# A helical minibinder on a bacterial HEPN domain

The starting design was a 67-residue minibinder that laid its first and third helices against a mostly helical surface of a bacterial HEPN domain-containing protein. All structures here were computed, so every effect on binding is a prediction rather than a measurement.

Target sequence: MRHLNRTSGTGGVRARSHVRKHARCQCPSRRSEGMKNENIKALVEYRLEQAEESLKAAELLLRAGMPRPSVSRTYYAMFYAVLALLAVRKKESSRHGGVISLFDKEYVKPGIFPKEFSKWLHDAFNLRQRSDYTVQYIPSSEEAENLLMQARSFVDGILKQLKLGENN

Starting binder: QNLSIDQSTYQLTKALVSAIKKNTKESFEELIRYLERALKALDPDWPEVIELAKEYLYAAKRLEAQQ

Predicted structure:
């Protein structure tokens, strides 16, 4: 009898993993809902770190004369920033298209972000897809630079939105 | 595409950014070795990850030569 399902990726969870037996004293500034909110806050911060690292990689690759991988990293910067937004609302999708659709539905259609943010994200996704499948389409340095500038504004707009929600 | 591919591309990108932050010939040499090992171990059913690793290897060699 044969089973072909071997999806047990053993990587992934990087557990710091120590059960704290006891806090040494009272923690007067600790919030009562802290464990669940702290997990979401940590995930949001992690996704924003991923976005920033991707922007830095995109910039360096572009300056090295490699616009194609620069475009790829630019798209991922925007994608990770969207994942941060969706984490706040406890939304997720296992597919890139699903993540993009949720962003449009939850943040653009209600008017939280302007329609330009949807256009920029879709343009970045489409340019990445075209670049991955044909050697004849290599984005120009100008295309990659324009996309990178859009991604900086996009990520900054998401950062501002997340900061406003956090402070209130 | 799925989140396993996204996690793999993120790990490759993290390695590139780490080498860029150190910005030494040695950091790029280490990155080159890492990417060469990754290319031997990557799942052939994930061509998108393989292509990214190849592009990063090319970039790493150029960045190393600029040191």
């Amino acid at each position: 009898m044969r089973h072909l399902n071997r999806t047990s990726g053993t990587g992934g969870v990087r557990a710091r993993s120590h059960v704290r037996k006891h806090a040494r004293c009272q923690c007067p500034s600790r919030r009562s809902e802290g464990m669940k909110n702290e997990n979401i806050k940590a995930l949001v911060e992690y996704r924003l770190e991923q976005a920033e690292e991707s922007l830095k990689a995109a910039e360096l690759l572009l300056r090295a004369g490699m616009p194609r991988p620069s475009v790829s990293r630019t798209y991922y910067a925007m994608f990770y920033a969207v994942l941060a937004l969706l984490a706040v609302r406890k939304k997720e999708s296992s597919r890139h298209g699903g993540v993009i659709s949720l962003f449009d539905k939850e943040y653009v259609k209600p008017g939280i972000f302007p329609k330009e943010f949807s256009k920029w994200l879709h343009d970045a996704f489409n340019l990445r897809q075209r670049s991955d499948y044909t050697v004849q389409y290599i984005p120009s340095s100008e295309e990659a630079e324009n996309l990178l500038m859009q991604a900086r504004s996009f990520v900054d707009g998401i950062l501002k939105q997340l900061k406003l929600g956090e402070n209130n | 595409q799925n989140l396993s591919i996204d996690q793999s591309t993120y790990q490759l990108t993290k390695a590139l950014v780490s080498a860029i932050k150190k910005n030494t010939k040695e950091s790029f040499e280490e990155l080159i070795r890492y990417l060469e090992r990754a290319l031997k171990a990557l799942d052939p059913d994930w061509p998108e990850v393989i292509e990214l690793a190849k592009e990063y290897l090319y970039a790493a060699k150029r960045l190393e030569a600029q040191q």

On binder helix 1, Y10 rested against target Y46 and Q50, while L16, V17 and I20 met a hydrophobic patch at target L61, A57 and L60, respectively. On binder helix 3, L52 and Y56 lay against target R73, with Y56 also hydrogen bonding to it. Binder E55 sat on target P69, and binder Y58 and R62 leaned on M66 in a target loop. R62 also made a hydrogen bond to the backbone of target A64.

Each trial made one change to the running best, initially this design, and was judged against it. Only improvements were carried forward.

## Polar side chains on the two contact helices

Trial 1, K21Y, was predicted to be neutral. Binder K21, on helix 1, had only grazed target E53, and the tyrosine found no lasting partner. There was apparently little to lose by removing the charge, and nothing gained from the ring.

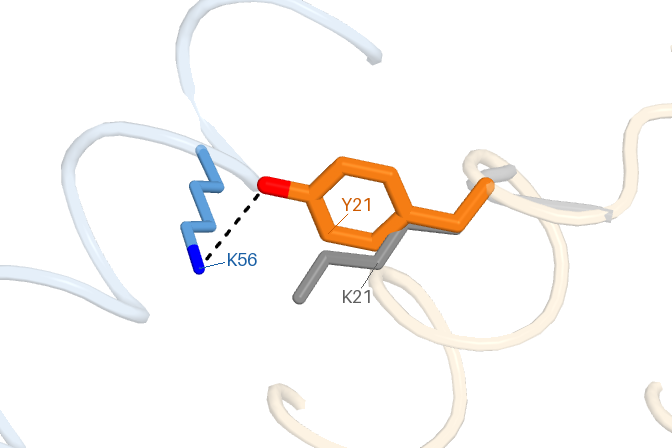
K21Y near target K56, with the old binder overlaid on the new pose; close-ups show the old side chain in gray, the new one in orange and target residues in blue. Each close-up shows one of several predicted models, with close polar atoms joined by dashes; the text goes by what most predictions agree on, which may be fewer bonds.

With E55M in trial 2, the binder was predicted to bind more weakly. Its glutamate had rested on target P69, whereas the methionine variant could not be placed reliably on the target. An acid may suit this spot because target R68 and R73 are nearby, though the starting model showed no salt bridge from E55 to either.

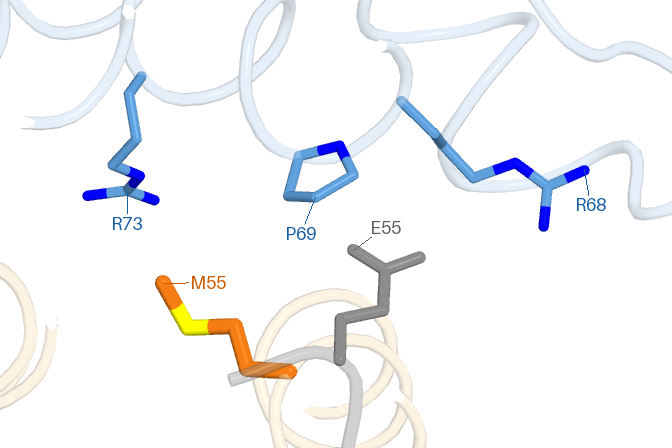
E55M with target R68, P69 and R73.

Trial 3 tried K21R, and predicted binding stayed about the same. In place of lysine's glancing contact with target E53, the arginine brought its positive charge near target K56. The binder shifted, and its L63 took over from Y58 against target M66, an exchange that may have roughly balanced out.

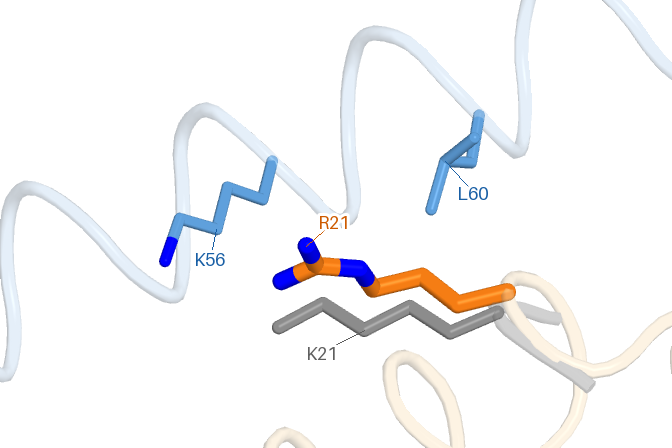
K21R with target K56 and L60, the old binder overlaid on the new pose.

T9I, in trial 4, was also predicted to be neutral. The threonine had just brushed target R73 and Y80, and the isoleucine made no consistent contact in a shifted pose. Extra hydrophobic surface generally helps only when it has something to bury itself against.

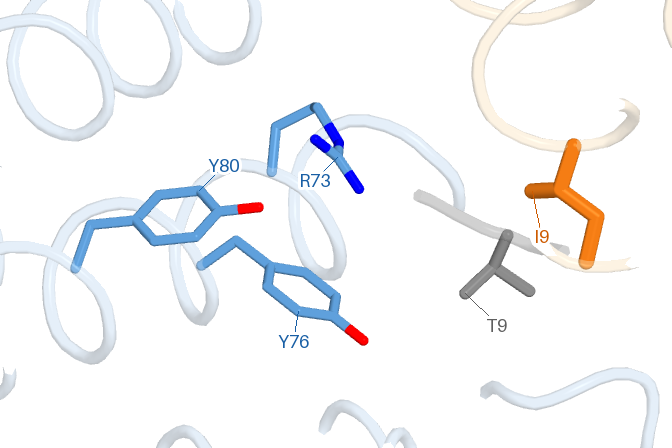
T9I with target R73, Y76 and Y80.

Trial 5 introduced E55W, which was predicted to be strongly deleterious. As with methionine, the contact with target P69 gave way to an uncertain placement of the whole binder. Both replacements removed the negative charge, and tryptophan's bulk may have added to the cost, but there was no dependable structure to confirm this.

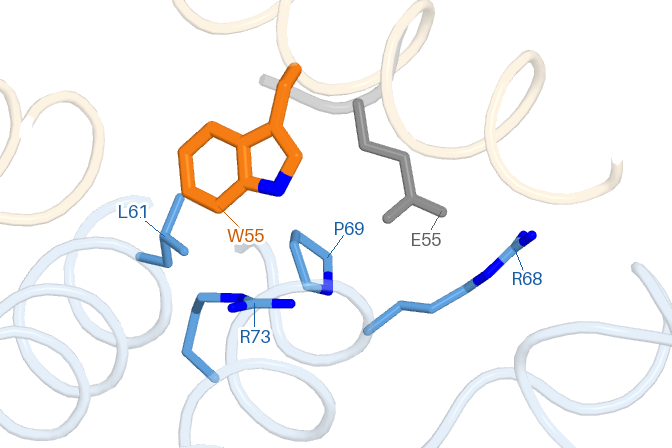
E55W overlaid on the earlier design's pose, with target L61, R68, P69 and R73.

In trial 6, D6N made no appreciable difference to predicted binding. The aspartate had lightly touched target Y76 and Y80; after the binder moved, the asparagine made equally faint contact with target Y46, R47 and Q50. Binder Y58 also left target M66. At this stage, the charge at position 6 seemed to contribute little.

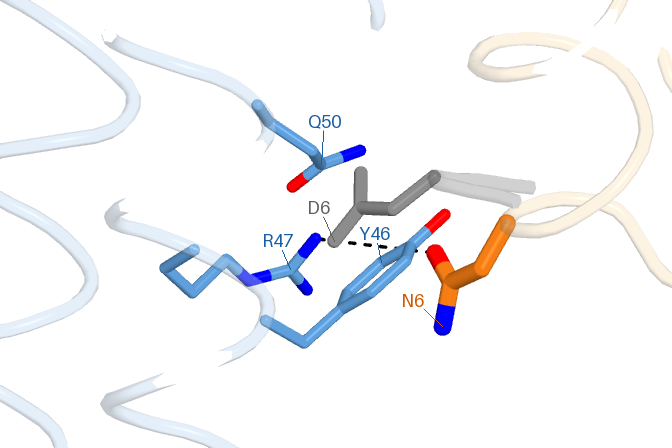
D6N with target Y46, R47 and Q50, the old binder overlaid on the new pose.

The charge reversal E48K, trial 7, was predicted to be neutral. Binder E48, on helix 3, had no regular partner, while the lysine reached target Y133 and came close to the positive target R128. The pose shifted, bringing binder D6 against target Y76. Repulsion may have cancelled the value of the added packing.

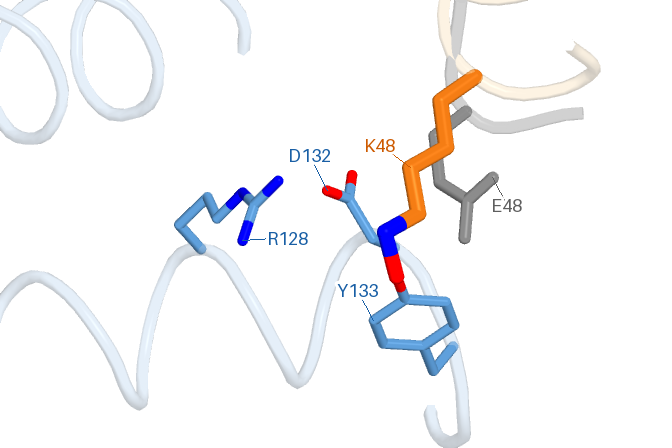
E48K with target R128, D132 and Y133.

## The face of helix 1 and the near end of helix 3

Trial 8, L16I, left predicted binding essentially unchanged. Leucine had nestled against target L61, and isoleucine, which branches closer to the backbone, only skimmed it. That particular contact could apparently loosen at little cost, and the starting design remained the running best.

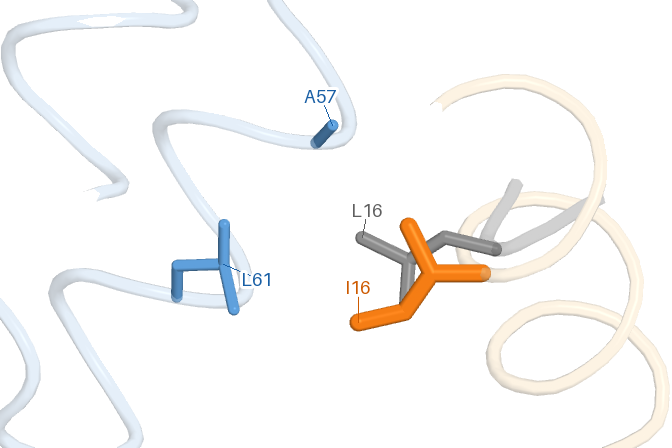
L16I with target A57 and L61.

Trial 9 made the change Y10F, and the variant was predicted to bind more tightly. The ring kept its contacts with target Y46 and Q50 and, in a shifted pose, also lay along target E49 and E53. Binder T13 came against target E53 too. Even charged side chains have nonpolar stems, and losing the hydroxyl may have let the ring settle across them. Y10F was carried forward in the new running best.

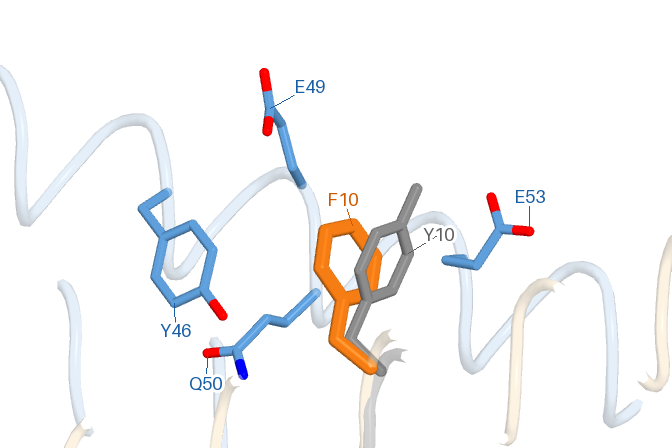
Y10F with target Y46, E49, Q50 and E53, the old binder overlaid on the new pose.

E48F, in trial 10, was predicted to be strongly deleterious. Where glutamate had made no stable contact, phenylalanine pressed against target D132 and Y133. The binder moved: its L3 met target S94, and its T13 switched from target E53 to R73. Binder D6 gained a hydrogen bond to target Y76 but lost the salt bridge to target R47 that it made in the running best. The ring may have drawn helix 1 out of a better position, a cost that separating binder K21 from the like-charged target K56 did not repay.

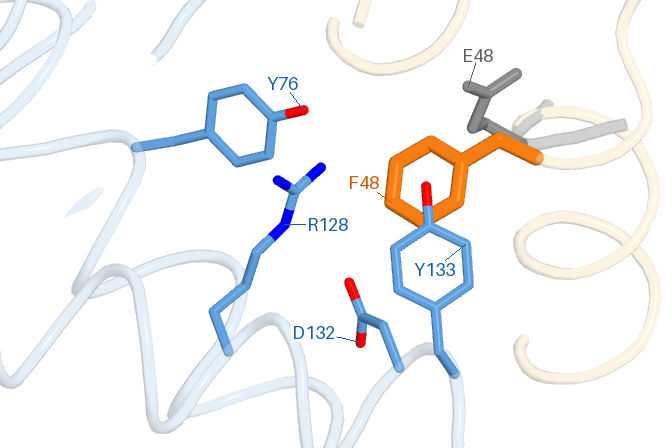
E48F with target Y76, R128, D132 and Y133, the old binder overlaid on the new pose.

After K14G in trial 11, the design was predicted to bind more weakly. The lysine had lain against target E53, and glycine offered nothing in its place. As the pose changed, binder T13 also lost target E53, and binder Y58 lost target M66. Both the missing side chain and glycine's flexibility in mid-helix could have contributed.

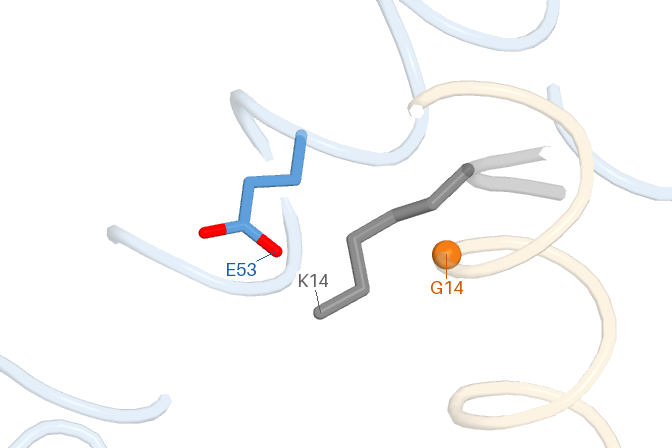
K14G with target E53.

Trial 12 repeated K21R, now alongside F10, and it was again predicted to be neutral. Both lysine and arginine sat near target K56, so the swap left the same pairing of positive charges in place.

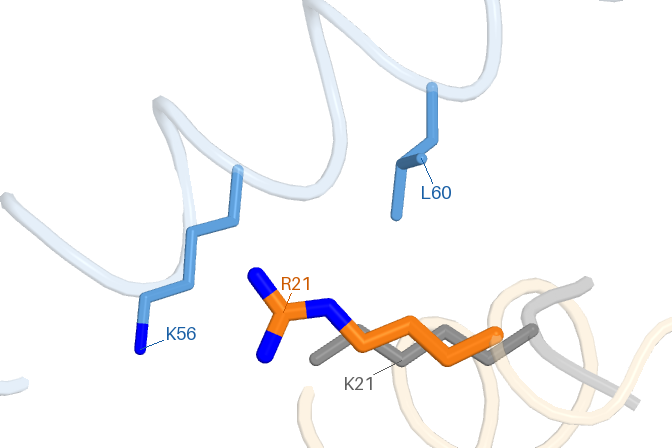
K21R with target K56 and L60.

In trial 13, P47K was predicted to be strongly beneficial. Neither residue made sustained contact with the target, so direct contacts did not explain the gain. The pose did shift, and binder D6 formed new hydrogen bonds to target Y46 and Q50. Replacing a rigid proline early in helix 3 may have altered how the binder presented its helices. The running best now carried Y10F/P47K.

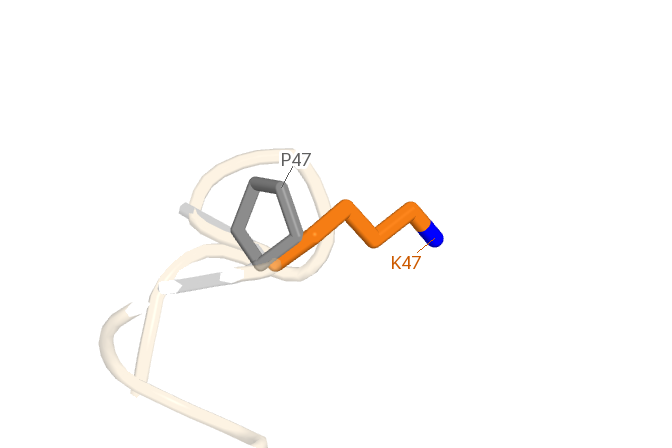
P47K with the old binder overlaid on the new pose and no target residue near enough to draw.

## Helix 1 opposite target A57 and L60

Trial 14 tested V17R, which was predicted to weaken binding greatly. Valine had fitted against target E53, K56 and A57, whereas the arginine variant had no well-defined docking position. A long, charged side chain probably suited neither the close approach to A57 nor the neighboring charge of K56.

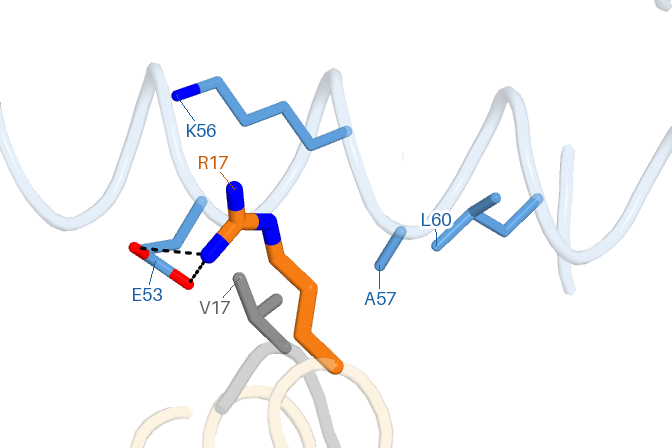
V17R with target E53, K56, A57 and L60.

Trial 15 tested I20G, which was predicted to be beneficial. Isoleucine had rested on target L60, and glycine scarcely reached it, but contacts appeared around target R63. Binder N23 hydrogen bonded to that residue, binder L63 settled against it, and binder Q66 hydrogen bonded to its backbone. Removing bulk may have allowed these neighbors to engage without changing the overall pose. I20G joined the running best.

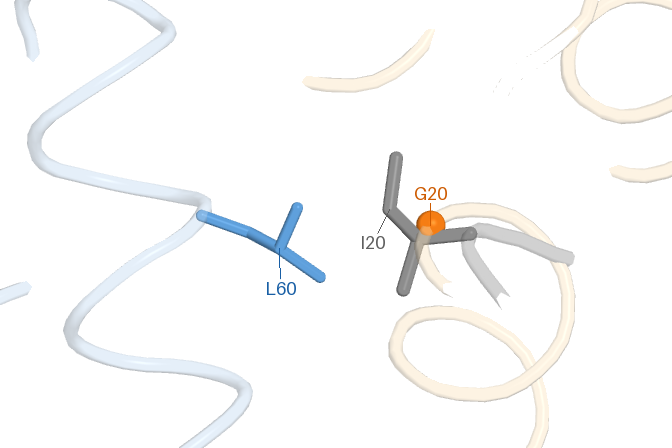
I20G with target L60.

In trial 16, V17R was applied to the design carrying G20 and was once more predicted to be strongly deleterious. Valine's contacts with target E53, K56 and A57 were again replaced by an unreliable placement. Trimming binder position 20, one turn away, apparently did not make room for arginine.

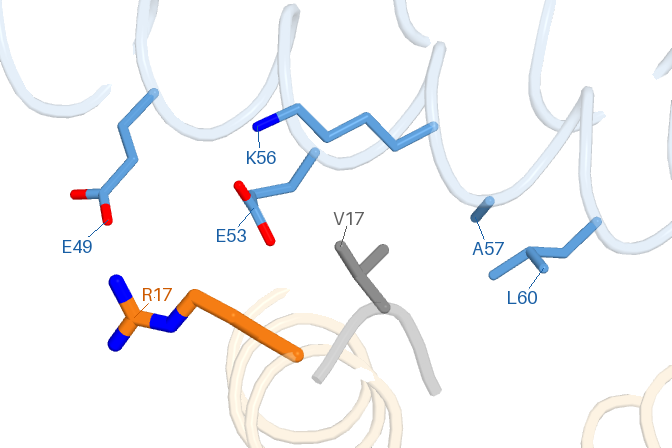
V17R overlaid on the earlier design's pose, with target E49, E53, K56, A57 and L60.

## The interface as a whole

The overall best design was Y10F/I20G/P47K. It had a confidently modeled interface and was predicted to bind far more tightly than the start.

Final binder: QNLSIDQSTFQLTKALVSAGKKNTKESFEELIRYLERALKALDPDWKEVIELAKEYLYAAKRLEAQQ

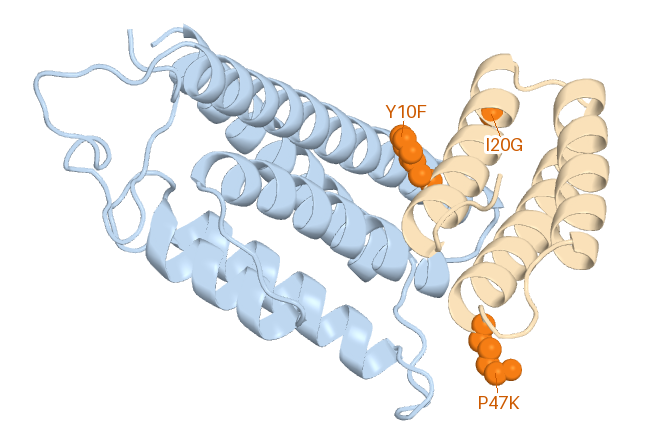
The final complex, with the target in pale blue, the binder in pale orange and side chains that differ from the start as orange spheres.

On binder helix 1, the predictions favored phenylalanine over tyrosine at position 10, across target Y46, E49, Q50 and E53. They also favored keeping K14 against target E53 and the compact, hydrophobic V17 over target A57. Binder position 16 accepted either leucine or isoleucine. Binder D6 ended with hydrogen bonds to target Y46 and Q50 and a salt bridge to target R47, although asparagine had done equally well before that network formed.

On binder helix 3, glutamate was preferred at position 55, against target P69. Binder L52, Y56 and Y58 supplied hydrophobic and aromatic packing against target R73, L61 and M66, respectively, while binder R62 and Q66 hydrogen bonded to the target backbone at A64 and R63. These supporting positions were never varied. Binder E48 ended with a hydrogen bond to target Y76.

The predictions argued against methionine or tryptophan at binder position 55, phenylalanine at 48, arginine at 17 and glycine at 14. They favored glycine at 20 and lysine in place of proline at 47, both of which appeared to help by letting other binder residues reach the target.